Target: ribosomal silencing factor RsfS, from unclassified Gammaproteobacteria.

Target sequence: MNKKLNNLIKKNLEEVKAIDTKILDLSKIDAFTEQLIVTTGTSKPHISAISKKITEELKKNKIKVYGFEGRGSKDWVLIDLGEVVLNIMSSSARELYDLESLWDPNL

Starting nanobody sequence: QVQLVESGGGLVQAGGSLRLSCAASGNLPRAYTMGWYRQTPGSQRELVATIRNLFGVFAGNTNYVDSVKGRFTISGDNAKNTVYLQMSSLKPEDTAVYYCNLEPLLPSPSYEYDYWGQGTQVTVSS

Here is the predicted structure of the unmutated complex.
């Protein structure tokens, strides 16, 4: 688990006021990533601001982005960093797709 | 890029069964819908069945056109990135070219449009 990457993401999500950040540790199962992060933006501009802040900081720190899906979406932006997959979602999309139930073994 | 390879079509008598497969390969999006459309000459492609894939897992949210409900089942194999269409109680009106489709759920420059297989013929004789 890359603690520096986690701390960078957590810090910048707090700075842009992302809401209800949840981190699912998948490192003990054979999954597509080590951590699945789900957080909430309140509007299309807020989701865009969160995603922009994160990608700018990743670039400054020369962190490889393996995938980016949903640019400009009002509902869901996905940033794949390999060890971490970050999901920036509206509250409605978060309920609809319910990523937390798919991979949280304690639910 | 994404490639889709269908198989399993053929000739079958009414009341019979067939299983179609579609294997997806290449640089797949993390969130997408896979499924089957069918087409007869002179008509537009018709949705048959879809299944959602999130992060390599085919989980829930299956959709079926009314005419196949109870007869067709869509499912997926996560390890092979493959969807199956189990077709039972086949009728002559199910005769068509069946196309595998992969539609990205999220807009992206890397995944600007749907991906389609080349099609597999299913012919149901009476």
């Amino acid at each position: 688990m890359n603690k520096k990457l986690n701390n960078l993401i957590k810090k910048n999500l707090e700075e842009v006021k992302a809401i209800d950040t949840k981190i699912l540790d998948l490192s003990k199962i054979d999954a597509f990533t080590e951590q699945l992060i789900v957080t909430t933006g309140t509007s299309k501009p807020h989701i865009s601001a969160i995603s922009k802040k994160i990608t700018e900081e990743l670039k400054k720190n020369k962190i490889k982005v393996y995938g980016f899906e949903g640019r400009g979406s009002k509902d869901w932006v996905l940033i794949d960093l390999g060890e971490v997959v970050l999901n920036i979602m509206s509250s409605s999309a978060r309920e609809l797709y319910d990523l937390e139930s798919l991979w949280d073994p304690n639910l | 890029q994404v490639q889709l390879v269908e198989s399993g079509g053929g000739l079958v008598q009414a009341g019979g069964s067939l299983r179609l497969s579609c294997a997806a390969s290449g640089n797949l999006p993390r969130a997408y819908t896979m499924g089957w459309y069918r087409q007869t000459p002179g008509s537009q492609r018709e949705l048959v069945a879809t299944i959602r894939n999130l992060f390599g897992v085919f989980a829930g949210n299956t959709n079926y056109v009314d005419s196949v409900k109870g007869r067709f089942t869509i499912s997926g194999d996560n390890a092979k990135n493959t969807v199956y269409l189990q077709m039972s109680s086949l009728k002559p009106e199910d005769t068509a070219v069946y196309y595998c489709n992969l539609e990205p759920l999220l807009p992206s420059p890397s995944y600007e449009y749907d991906y389609w297989g080349q099609g597999t013929q299913v012919t149901v004789s009476s």

All structures and binding effects here are computed rather than measured.

## A31V

Against the starting design, A31V in CDR1 likely wins on binding. Alanine touches the target's W76, while valine also reaches its L78, probably filling out a hydrophobic patch. The binder's L106 meanwhile trades target L78 for G70. This mutant becomes the incumbent, the design on which further mutations are made.

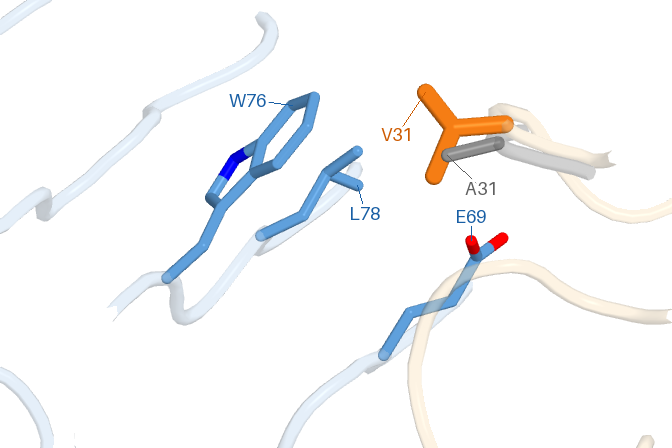
A31V beside target E69, W76 and L78, with the old side chain gray, the new one orange and target residues blue. Throughout, dashed lines are the polar contacts of just the one model drawn; the text goes by what most predictions agree on, which may be fewer bonds.

## P29L

P29L in CDR1 likely makes a poorer binder than the incumbent. Leucine rests against target E69, which proline only grazes, and neighboring CDR1 residues add contacts. However, the binder's S108 loses E69 and its hydrogen bond to the target's F68 backbone. That loss, or giving up proline's rigidity, may outweigh the gains. P29 stays.

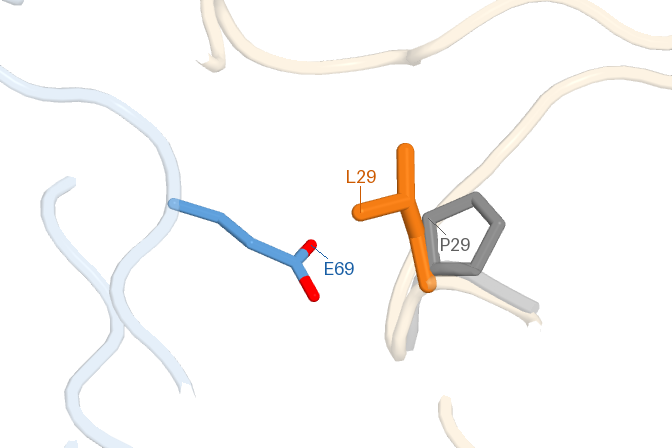
P29L beside target E69.

## L106M

The CDR3 mutant L106M is predicted to bind worse than the incumbent. Both side chains meet target E69, G70 and W76, and the small shifts elsewhere offer no clear explanation. Flexible methionine may cost more to hold in place than branched leucine, which is retained.

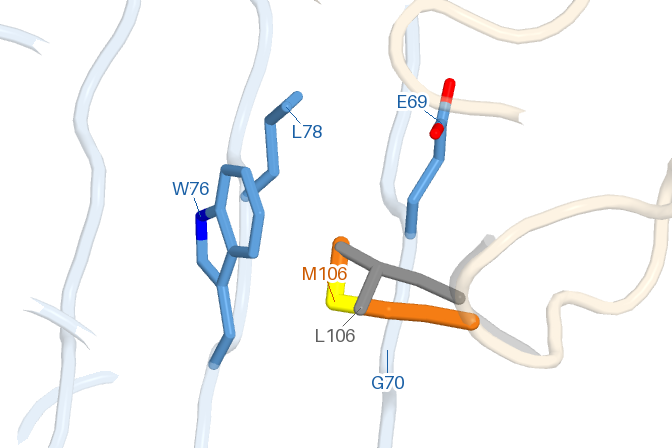
L106M among target E69, G70, W76 and L78.

## P107S

With P107S in CDR3, predicted binding is about unchanged from the incumbent. Serine gives up proline's packing against target G70 but keeps the backbone-to-backbone hydrogen bond with it. This suggests that the main chain matters more here than the ring. The incumbent keeps P107.

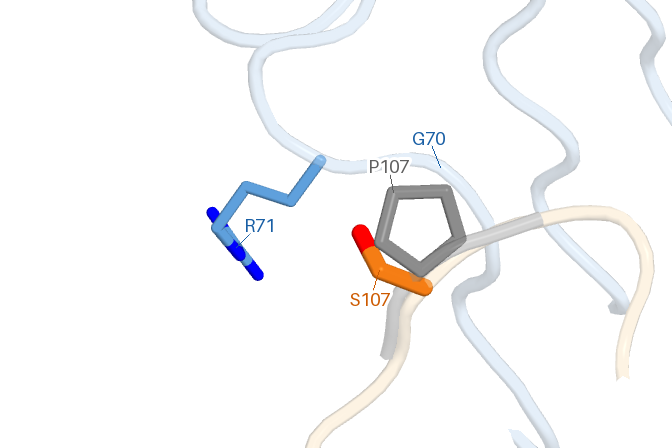
P107S next to target G70 and R71.

## L105Y

Given L105Y in CDR3, binding is expected to be greatly diminished. Tyrosine keeps leucine's contact with target Y97 and adds a hydrogen bond to it, while the binder's V31 comes away from target L78. A bulky, polar ring may fit poorly enough to outweigh the new bond. The mutation is dropped.

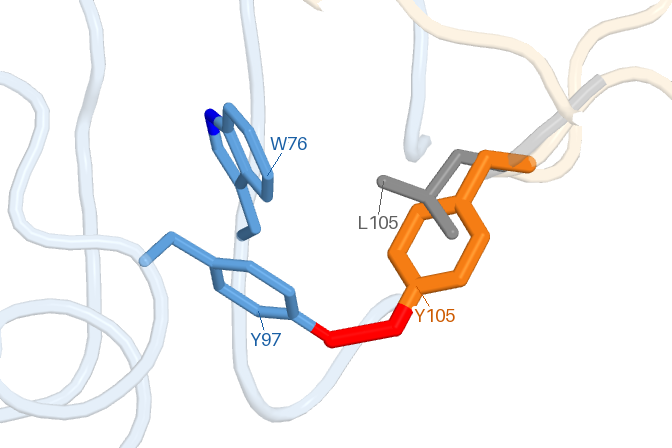
L105Y with target W76 and Y97.

## L105F

Against the incumbent, L105F likely loses on binding. Phenylalanine reaches target W76 as well as Y97, and the binder's P107 gains a backbone hydrogen bond with target R71. Yet binder V31, R52 and F55 part from target L78, Y97 and L36, respectively. Even without a hydroxyl, a ring here seems to unsettle the wider interface, so leucine stays.

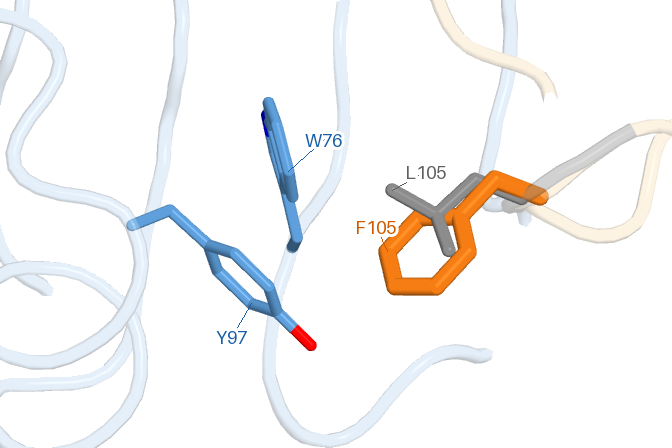
L105F with target W76 and Y97.

## F55Y

F55Y in CDR2 likely makes a better binder than the incumbent. The ring remains among target F32, L36, V85 and L99, leaves W76 and L78, and picks up W103 and N87, hydrogen bonding to the latter. Binder V57, L105 and L106 also gain packing. Tyrosine appears to suit a hydrophobic pocket that offers its hydroxyl a polar partner. Y55 joins V31 in the incumbent.

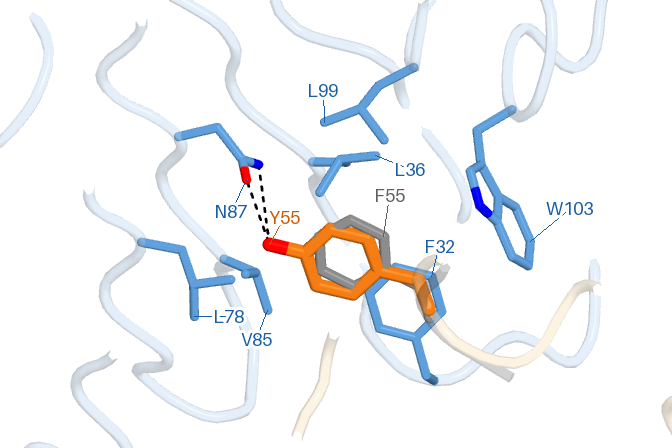
F55Y among target F32, L36, L78, V85, N87, L99 and W103.

## L105K

The L105K mutant is predicted to bind far worse than the incumbent. Leucine now lies against both W76 and Y97 of the target. Lysine keeps Y97 and hydrogen bonds to it, but loses W76. Stripping water from a charge at this aromatic patch is probably costly, and the mutation is discarded.

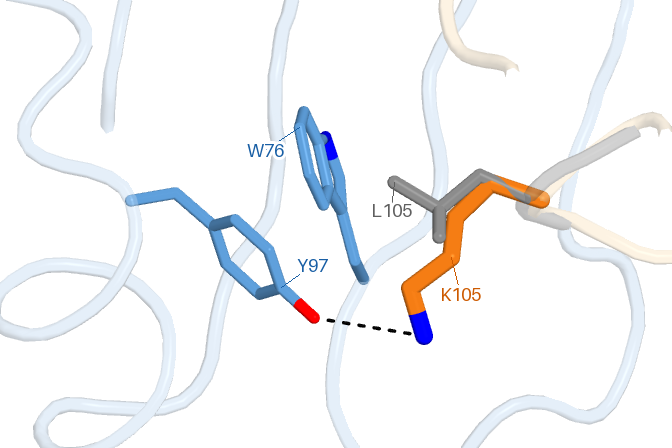
L105K beside target W76 and Y97.

## L105Y alongside Y55

When L105Y is made in the incumbent carrying Y55, predicted binding deteriorates. Tyrosine again hydrogen bonds to target Y97, and binder V31 again loses target L78. Leucine's contact with target W76 goes too. A polar bond seems a poor substitute for aliphatic fit, and L105 remains.

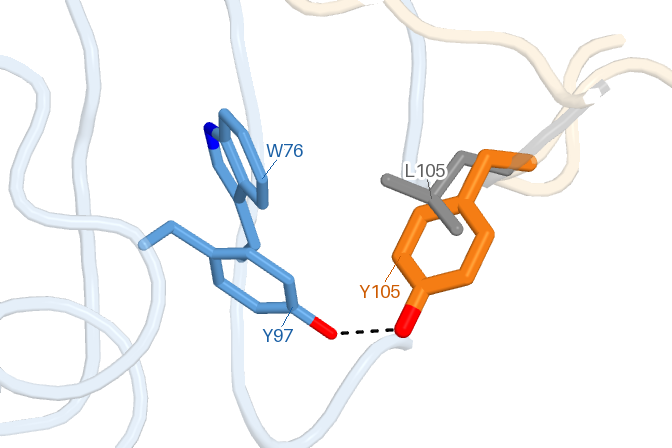
L105Y beside target W76 and Y97.

## L54Q

Given L54Q in CDR2, expected binding falls sharply. Leucine nestles among target W76, Y97, L99 and L102, with a backbone hydrogen bond to W103. With glutamine, the binder takes a different pose in which this residue merely brushes target F32. L54 is probably a hydrophobic anchor that a polar amide cannot replace, and it is kept.

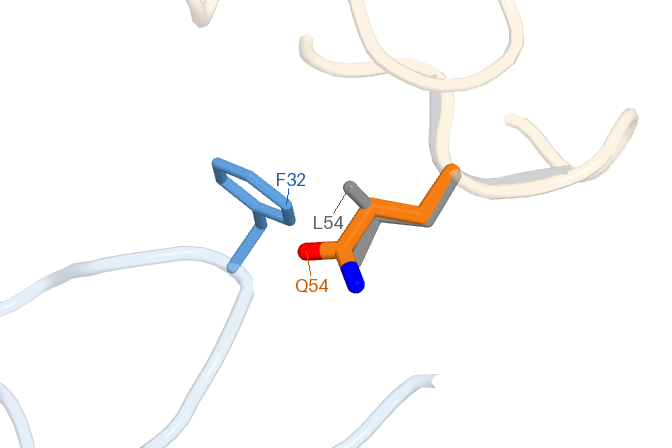
L54Q near target F32, with the old binder laid onto the new pose.

## V57R

Against the incumbent, V57R in CDR2 likely wins on binding. Arginine preserves valine's contacts with target L102 and W103 and adds a hydrogen bond to the L102 backbone. Binder Y55 also reaches target L78. Arginine's long stem plausibly supplies the packing while its tip donates the bond. R57 is carried forward.

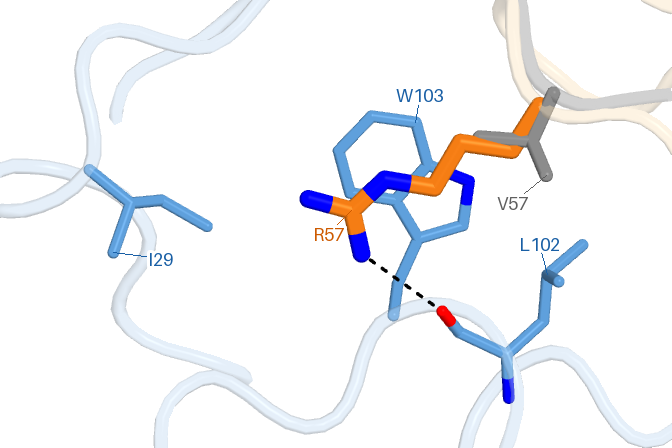
V57R with target I29, L102 and W103.

## R57W

R57W likely makes a far poorer binder than the incumbent. Tryptophan loses arginine's hydrogen bond and packing, only skimming target I29, D30 and L102. The backbone bond from binder L54 to target W103 also disappears. The broad, rigid ring apparently cannot lie where a slender chain does, so R57 stays.

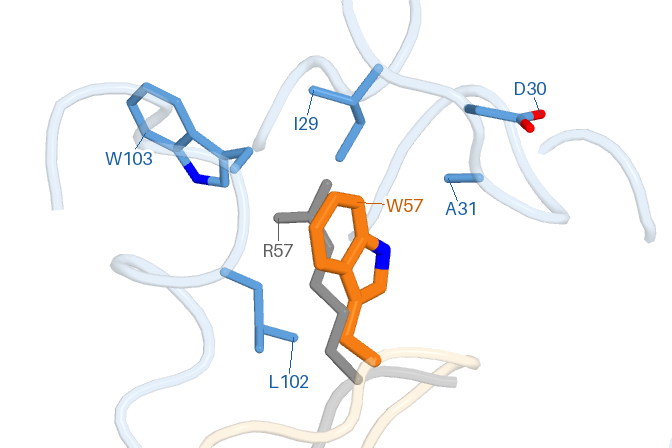
R57W near target I29, D30, A31, L102 and W103.

## R30H

The CDR1 mutant R30H is predicted to bind about as well as the incumbent. Histidine retains the packing against target E69 and L78 and the backbone bond to E69. The salt bridge to target D80 gives way to hydrogen bonds with both acids, which may compensate. The mutation is not adopted.

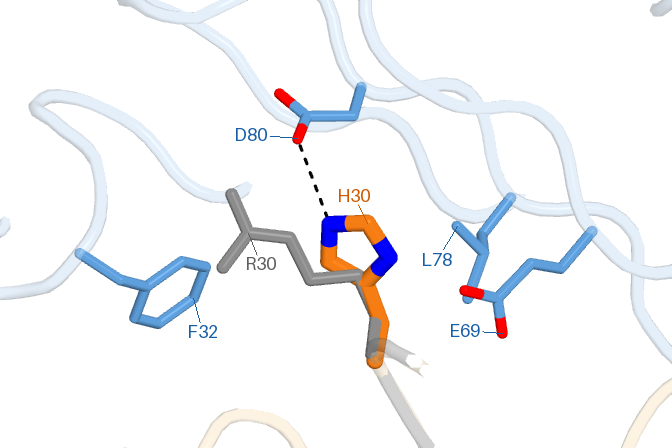
R30H among target F32, E69, L78 and D80.

## R52T

With R52T in CDR2, modelled binding holds roughly level with the incumbent. Threonine still touches target Y97. Binder N61 gains a hydrogen bond to the target's L96 backbone, while binder Y55 loses target L78. Arginine's length and charge seem dispensable here, though R52 is retained.

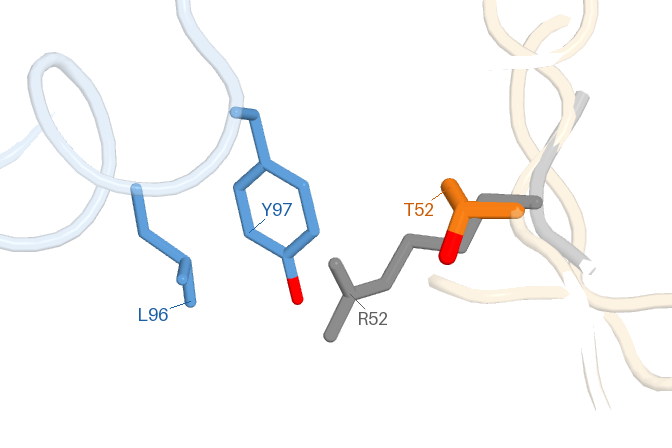
R52T beside target L96 and Y97.

## R57E

Given R57E, binding is expected to diminish. Glutamate still lies against target L102 and W103, but the hydrogen bond to the L102 backbone is gone. A carboxylate cannot donate to a backbone carbonyl, which probably explains the loss. The incumbent keeps arginine.

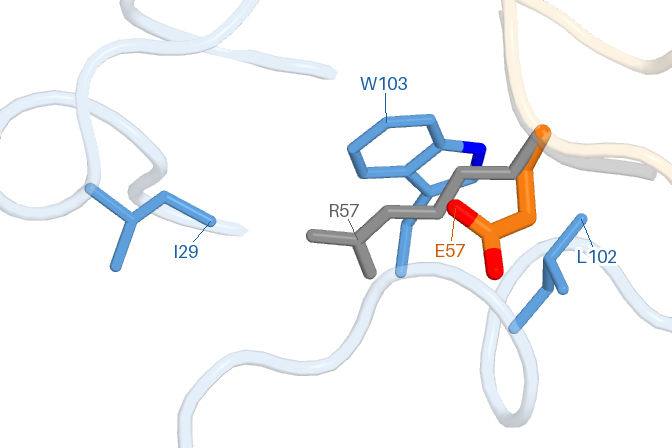
R57E with target I29, L102 and W103.

## L105I

Against the incumbent, L105I likely ties on binding. Isoleucine meets target W76 and Y97 just as leucine does. Set beside the aromatic and lysine mutants, this suggests that the site prefers a medium-sized aliphatic side chain, wherever it branches. L105 stays.

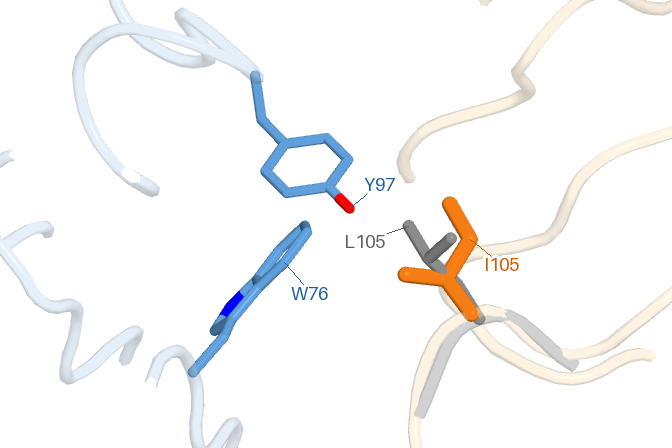
L105I with target W76 and Y97.

## R52S

R52S likely leaves the binder on par with the incumbent. Serine hardly reaches target Y97, but binder N61 now contacts that ring and hydrogen bonds to the target's L96 backbone. N61 may make up for what the shorter side chain gives away. The incumbent is unchanged.

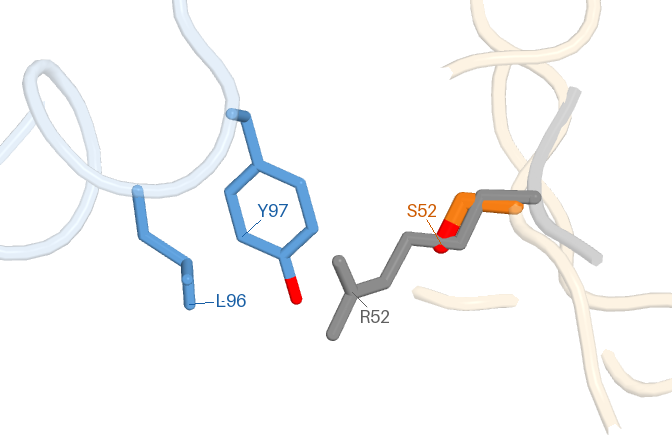
R52S beside target L96 and Y97.

## R57I

The R57I mutant is predicted to bind worse than the incumbent. Isoleucine keeps contact with target L102 and W103 but lacks the bond to the L102 backbone, and binder Y55 loses target L78. As with glutamate, packing alone seems unable to match arginine, which is kept.

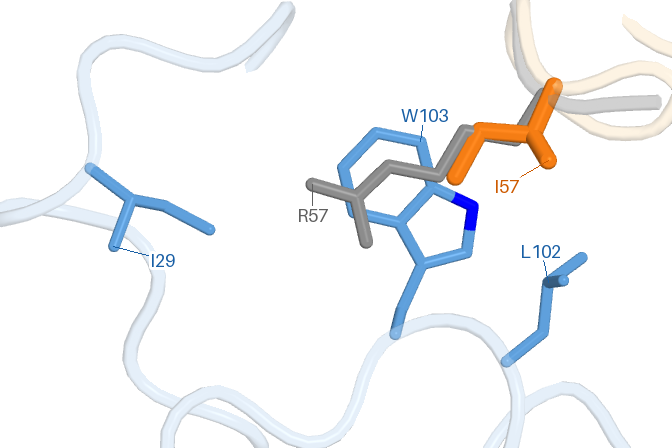
R57I with target I29, L102 and W103.

## What the predictions favor

The best design overall carries A31V, F55Y and V57R. It is predicted to bind far better than the starting nanobody, and its interface is modelled with confidence.

Final sequence: QVQLVESGGGLVQAGGSLRLSCAASGNLPRVYTMGWYRQTPGSQRELVATIRNLYGRFAGNTNYVDSVKGRFTISGDNAKNTVYLQMSSLKPEDTAVYYCNLEPLLPSPSYEYDYWGQGTQVTVSS

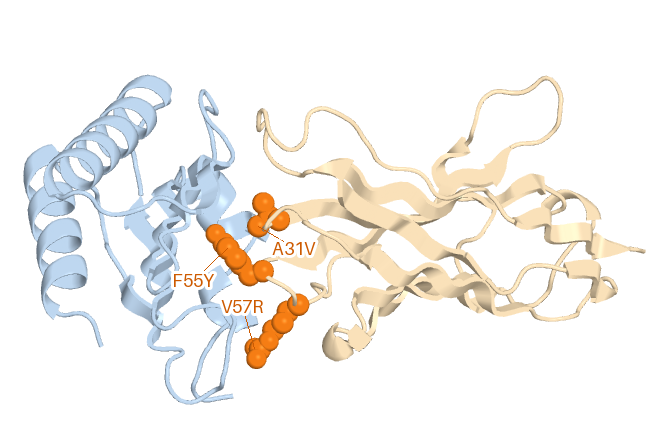
The final complex, with the target pale blue, the binder pale orange and side chains that differ from the start as orange spheres.

The predictions favor a hydrophobic core with well-placed hydrogen bonds. In CDR2, that means leucine at 54 against target W76, Y97, L99 and L102, and tyrosine at 55 to fill the pocket and bond to target N87. Position 57 does best with arginine, which both packs and donates to the target's L102 backbone.

Around target W76, L78 and Y97, modest branched aliphatic side chains are preferred: valine at binder position 31, leucine or isoleucine at 105, and leucine at 106. Binder position 30 accepts arginine or histidine facing the target's acidic E69 and D80. Position 52 tolerates small polar residues, and 107 tolerates serine with its backbone bond intact.

The predictions argue against glutamine at 54, aromatic rings or lysine at 105, and tryptophan, glutamate or purely aliphatic residues at 57, as well as leucine at 29 and methionine at 106. They tend to favor an added hydrogen bond where the surrounding hydrophobic fit survives.